Mutating a nanobody against a Bacteroidota AAA domain-containing protein

The target was an AAA domain-containing protein from Bacteroidota, possibly a single domain of it, with the sequence: MIQRLIKNNLEQALFKGKTILLIGPRQVGKTTLIKEILSGVDYLFLDGDDPLIRTYLNSPNTKEIETIIGQAKVIFIDEAQRIENIGLTAKIIHDQFKDVQLILSGSSALELKTNTHEPLTGRKWIYWSKLVLPHFWW

The starting nanobody, numbered sequentially along its chain, was: EVQLVESGGGLVQTGGSLRLSCTASGSLSRFNLMGWYRQVPGTQYELVAGISLLLTTNYEDSVKGRFTISRDNAKNTLYLQMNSLKPEDTGMYYCAGGYAGATGLSWGQGTQVTVSS

Co-folded model of the target and the binder:
Amino acid sequence: MIQRLIKNNLEQALFKGKTILLIGPRQVGKTTLIKEILSGVDYLFLDGDDPLIRTYLNSPNTKEIETIIGQAKVIFIDEAQRIENIGLTAKIIHDQFKDVQLILSGSSALELKTNTHEPLTGRKWIYWSKLVLPHFWW
Amino acid sequence: EVQLVESGGGLVQTGGSLRLSCTASGSLSRFNLMGWYRQVPGTQYELVAGISLLLTTNYEDSVKGRFTISRDNAKNTLYLQMNSLKPEDTGMYYCAGGYAGATGLSWGQGTQVTVSS
Repeated sequence: MIQRLIKNNLEQALFKGKTILLIGPRQVGKTTLIKEILSGVDYLFLDGDDPLIRTYLNSPNTKEIETIIGQAKVIFIDEAQRIENIGLTAKIIHDQFKDVQLILSGSSALELKTNTHEPLTGRKWIYWSKLVLPHFWW
Repeated sequence: EVQLVESGGGLVQTGGSLRLSCTASGSLSRFNLMGWYRQVPGTQYELVAGISLLLTTNYEDSVKGRFTISRDNAKNTLYLQMNSLKPEDTGMYYCAGGYAGATGLSWGQGTQVTVSS
């Protein structure tokens, strides 16, 4: 029930010119929710738990980001706090690839990393999945 | 779904060389990022080497100067040239890659590399 309310809000946020941040603890269902919203959409999934993903998203230039994105119009980066320079990477995607919807999910550390680049603060929607909240259901 | 198949593993003496190959069932150029992982049984997977579509490479410190990752889109194949092999290089080696529309990395089945003293 509450997951449906967050789902509706996230669906309405798609392609509105802002990066979407979904913040919450591991295993509260953030990944599943976003993949459900993107059902039937061709998206690029990048898992920040994967060392290959962290390695190539850590300090990319615009040309590397262009290559990683390829033809994708939706990019979902999960556990994005594990990527050292994710705030800068997200800013480049937002500023340079305006037809691409970026979605980041992760822990509260992700919010801090995306605030270290002040201009990104006006470029994102933040959702706290703890309000959807497995821990108030058990 | 694009499948990945590794080959070229085997038994080799310390100081020897092996070349691993990874062939994609579709076009290799669909993979934006690719890499070789390895695992010693009972341990976590570790990234050995990675390569982007722009051919930018990255290597784990313990293999730098000994291993070379490369991709040949015309042959639809990813390679790992392993030189100066050591017993600690023993493990199961996996090819992995990411592409649009995938729900995660695509993984091969693995190829065993055993380095004897």

The target site had a largely helical part, comprising Pro51, Leu52, Thr55, Tyr56, Lys63, Glu64, Thr67 and Ile68, with Asp50 on an adjoining loop. A second part included the strand residues Tyr43, Leu44, Phe45 and Phe76 and the helical Lys35. All structures and outcomes here were computed, and no affinity was measured.

In the starting model, the nanobody's CDR1, CDR2 and framework residues Tyr37 and Leu47 covered the helical part, while CDR3 reached target Lys35, Tyr43 and Asp50. Each candidate was compared with the parent sequence, meaning the best design up to that point.

Introduced into this binder, L54V and Y99N were a large predicted setback. Binder Leu54 had rested against target Lys63, Glu64 and Thr67, while Tyr99 only grazed target Leu44. Valine may have been too short, but the candidate had no reliable pose, and the mutations could not be separated.

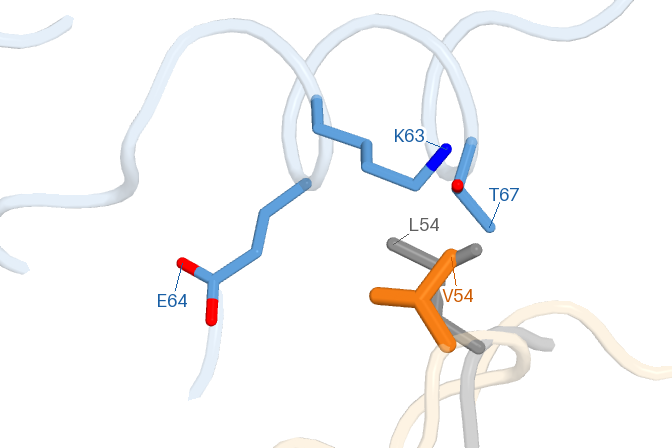
L54V, with the old side chain in gray, the new one in orange, and target Lys63, Glu64 and Thr67 in blue. These views use one predicted model apiece and draw its polar contacts as dashes; the discussion ignores those that don't recur across predictions.

The complex bearing G35P and N58L was predicted to be much looser, and its geometry was uncertain. Binder Gly35 had brushed target Leu52, and Asn58 had met target Thr55 and made a backbone hydrogen bond to Tyr56. Proline could have distorted the nanobody's strand, or leucine could have unsettled CDR2.

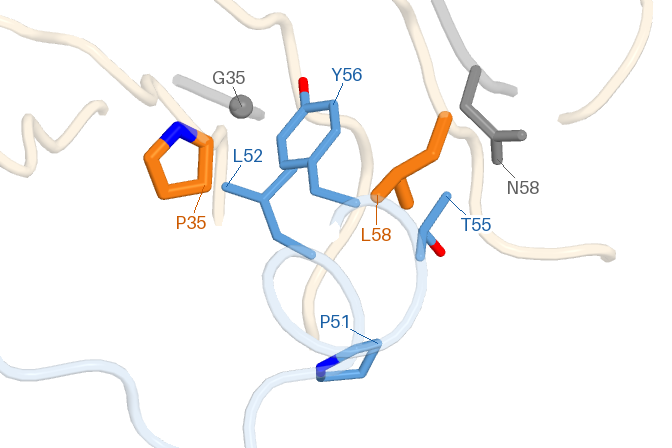
N58L and G35P beside target Pro51, Leu52, Thr55 and Tyr56.

With I51W and A96E, binding was expected to weaken sharply, and no dependable complex emerged. Binder Ile51 had bonded to target Tyr56 through its backbone, and Ala96 had no consistent contact. Both side chains usually point into a nanobody's fold, so added bulk or charge may have disturbed it.

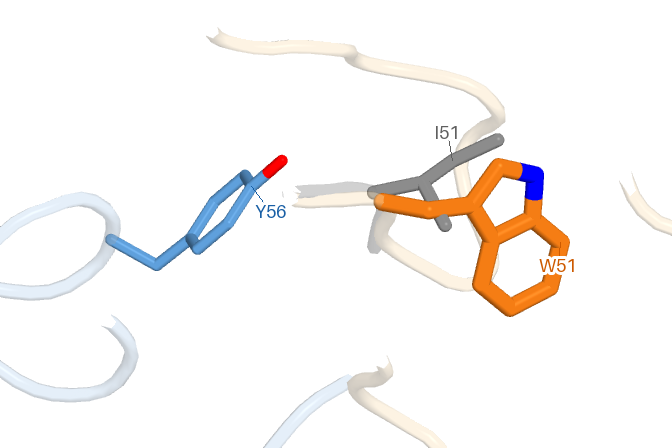
I51W near target Tyr56.

N32M and G101A together improved predicted binding, and this candidate became the parent sequence. Binder Met32 still lay against target Ile68, a reasonable hydrophobic match, but lacked the asparagine's hydrogen bond to that residue's backbone. Ala101 lost the glycine's main-chain bond with target Tyr43 and only skimmed that strand, and binder Asn58 lost its bond to target Tyr56. The contacts did not explain the gain.

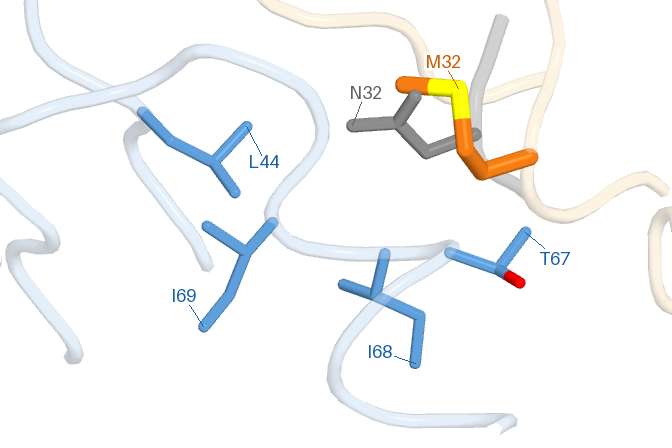
N32M among target Leu44, Thr67, Ile68 and Ile69.

The candidate carrying M32N and S52M was modelled as a far looser complex, without a trustworthy pose. The reversion removed a methionine from beside target Ile68, and binder Ser52 had touched target Tyr56 and hydrogen bonded to Glu64. Since Asn32 had been accommodated at the start, crowding by Met52 seemed the likelier cause.

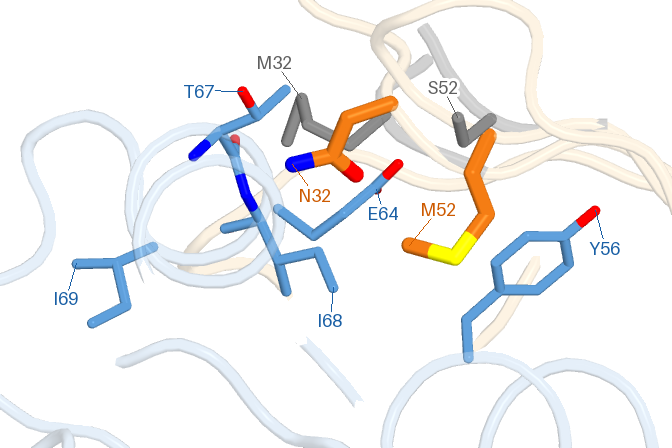
S52M and M32N laid onto the earlier design's pose, with target Tyr56, Glu64 and Ile68.

When L53V and L105V were introduced, predicted binding fell steeply. Binder Leu53 had leaned on target Thr67, and Leu105 on target Asp50. The shorter, beta-branched valines may have reached neither, although the model was too uncertain to show this.

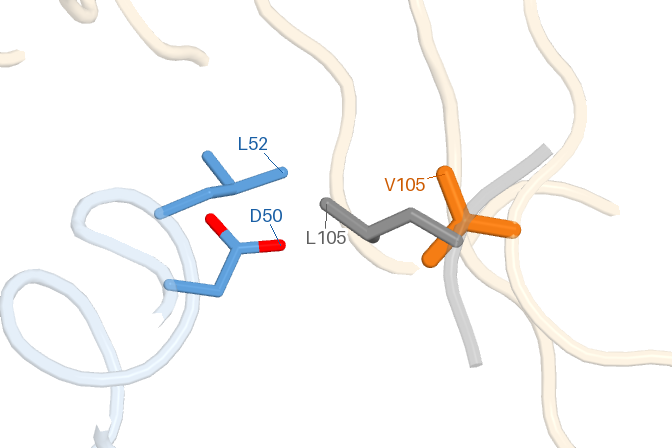
L105V beside target Asp50 and Leu52.

S52N and T103W were a predicted improvement, and both were carried forward. Binder Thr103 had no persistent contact in the parent sequence, whereas Trp103 nestled against target Lys35, Tyr43, Phe45 and Phe76 and hydrogen bonded to Tyr43. Asn52 stayed against target Tyr56 but gave up the serine's bond to Glu64. Elsewhere, binder Met32 reached target Leu44, and binder Asn58 and Ala101 recovered their backbone bonds. An indole suits a patch of aromatic rings and lysine methylenes, so tryptophan plausibly drove the gain, though it was not tested alone.

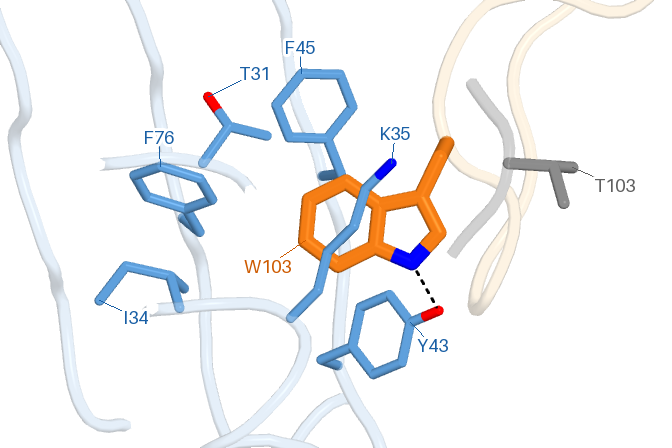
T103W among target Lys35, Tyr43, Phe45 and Phe76.

The complex with T57S and N58L was computed to be much looser, and the binder could not be placed reliably. Its Thr57 had scarcely met target Tyr56, while its Asn58 had engaged both Thr55 and Tyr56. This second loss involving N58L cast suspicion on the leucine without isolating it.

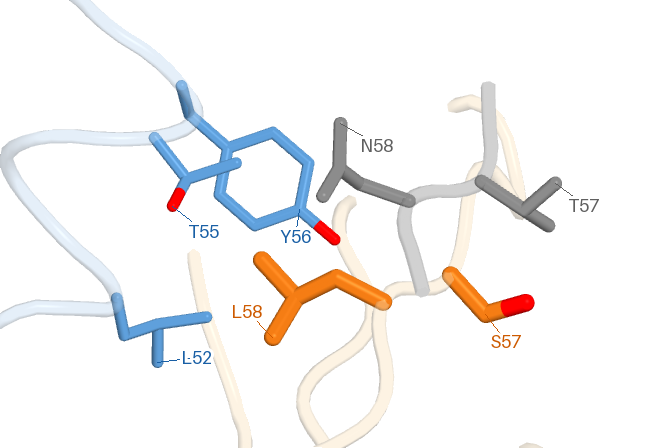
N58L and T57S near target Leu52, Thr55 and Tyr56.

With L54I and Y99R, binding was expected to strengthen, and both joined the parent sequence. Binder Ile54 covered target Lys63, Glu64 and Thr67 just as leucine had, and Arg99, like the tyrosine, only grazed target Leu44. Binder Ala101 lost a hydrogen bond to target Tyr43 but kept their backbone-to-backbone one. Nothing in these contacts accounted for the improvement.

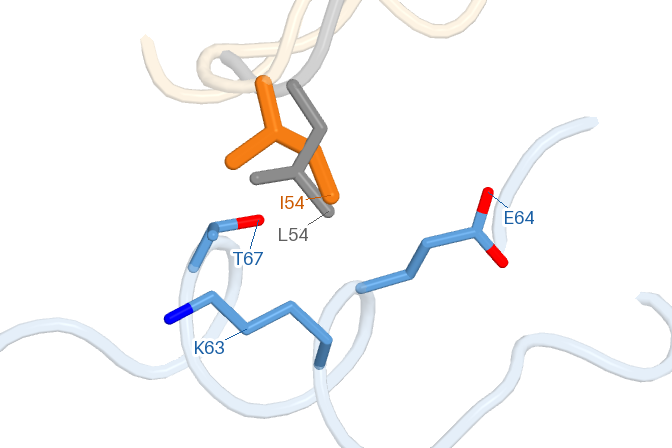
L54I beside target Lys63, Glu64 and Thr67.

I51S and G104I were a severe setback for computed binding and left no credible pose. Binder Ile51 had made its backbone bond to target Tyr56, and Gly104 had lightly touched target Phe45. Serine may have weakened the packing beneath CDR2, or isoleucine may have restricted the loop beside Trp103.

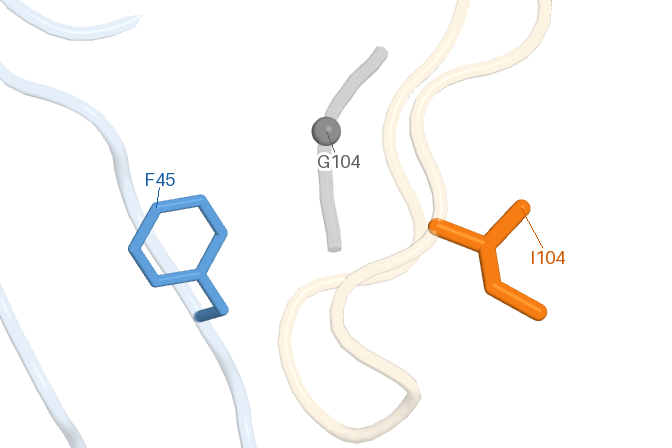
G104I laid onto the earlier design's pose, near target Phe45.

The complex bearing N52S and W103R was predicted to be looser. Binder Ser52 regained its bond to target Glu64, but Arg103 kept only the packing against target Tyr43, losing the hydrogen bond and the contacts with Lys35, Phe45 and Phe76. Binder Ala101 also let go of Tyr43. Arginine was probably a poor substitute for an indole beside aromatic rings and a positive lysine.

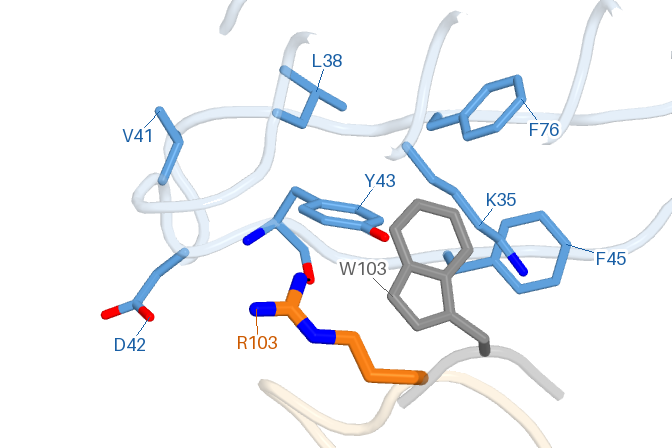
W103R among target Lys35, Tyr43, Phe45 and Phe76.

Once N58R and A101V were introduced, modelled binding weakened greatly. Binder Arg58 formed a salt bridge with target Glu64 and bonded to the backbone of Thr55, but the backbone bond to Tyr56 disappeared. Val101 lost the main-chain pairing with target Tyr43 and hardly reached it. Those lost bonds may have mattered more than the new charge pair.

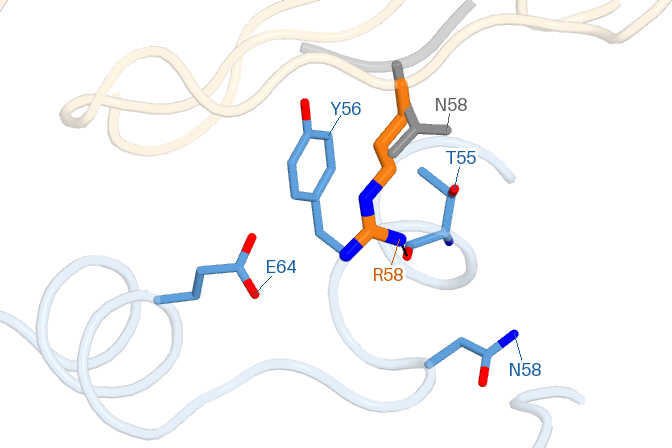
Binder mutation N58R with target Thr55, Tyr56 and Glu64.

G50Y and A102W were a major predicted setback, with no well-defined complex. Binder Gly50 had bonded through its backbone to target Tyr56, and Ala102 had sat at the fringe of target Tyr43 and Phe45. There may have been no room for a large ring, particularly where glycine let Tyr56 approach the main chain.

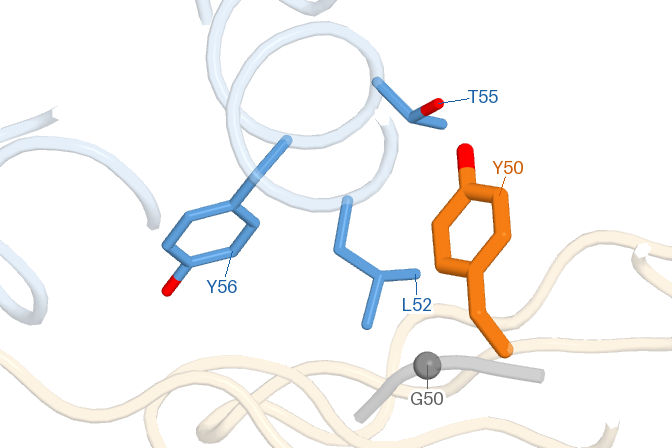
G50Y beside target Leu52, Thr55 and Tyr56.

The candidate with L33K and R99L was expected to form a far looser complex, and its pose was unresolved. Binder Leu33 had sat among target Leu52, Tyr56 and Ile68, whereas Arg99 had only brushed target Leu44. Burying a charge in that hydrophobic cluster was the more obvious suspect.

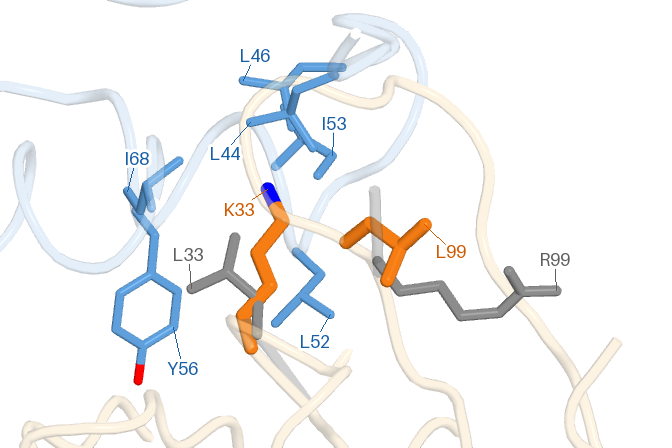
L33K and R99L laid onto the earlier design's pose, with target Leu44, Leu52, Tyr56 and Ile68.

With L33I and I51L, predicted binding weakened. Binder Ile33 still met target Leu52, Tyr56 and Ile68, Leu51 kept the backbone bond to Tyr56, and binder Thr56 even gained packing against that ring. The contacts offered no explanation, though altered branching might have subtly worsened the fit.

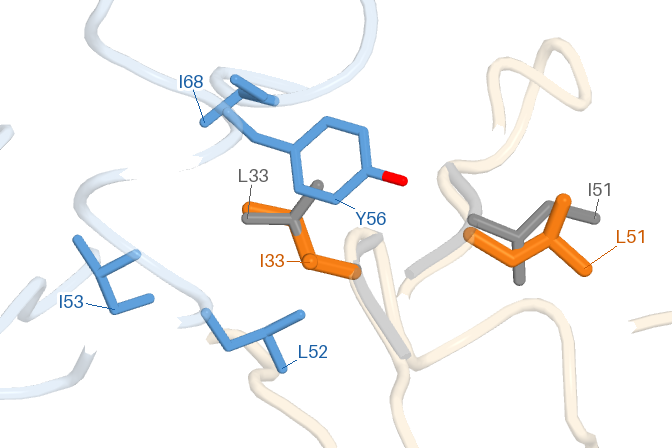
L33I and I51L near target Leu52, Ile53, Tyr56 and Ile68.

The best design overall carried N32M, S52N, L54I, Y99R, G101A and T103W. It had a confidently modelled interface and was predicted to bind far better than the starting nanobody.

Its sequence was: EVQLVESGGGLVQTGGSLRLSCTASGSLSRFMLMGWYRQVPGTQYELVAGINLILTTNYEDSVKGRFTISRDNAKNTLYLQMNSLKPEDTGMYYCAGGRAAAWGLSWGQGTQVTVSS

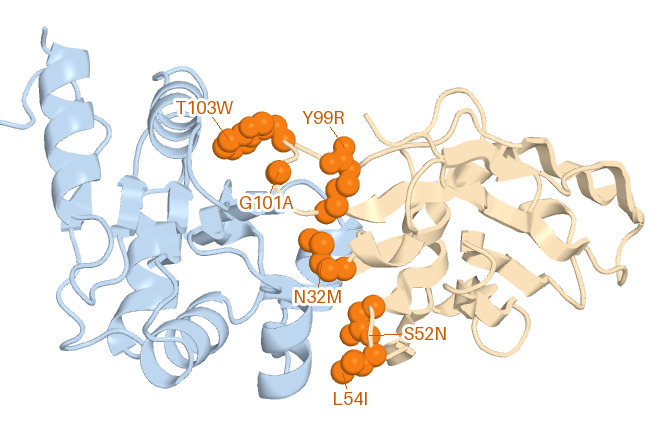
The final complex, with the target in pale blue, the binder in pale orange and the side chains that differ from the start as orange spheres.

On the helical part of the site, the predictions favored a binder that enclosed target Tyr56 with backbone hydrogen bonds from Gly50, Ile51, Thr56 and Asn58, and with a compact polar side chain at position 52. Hydrophobic binder residues surrounded this core: Leu33 against target Leu52, Tyr56 and Ile68; Met32 against Leu44 and Ile68; Tyr37 and Leu47 over Pro51 and Leu52; and Ile54 along Lys63, Glu64 and Thr67. In CDR3, they favored tryptophan at 103 for the target's aromatic patch, a small residue at 101 to pair with the Tyr43 backbone, and leucine at 105 against Asp50.

Because mutations came in pairs, the things to avoid remained inferences. The predictions disfavored candidates with bulk at binder positions 50, 52, 102 or 104, positive charge at 33 or 103, proline at 35, valine in place of interface leucines, or replacements for Ile51 or Asn58. Extra polar contacts with target Glu64 did not rescue candidates that had lost some of their hold on Tyr43.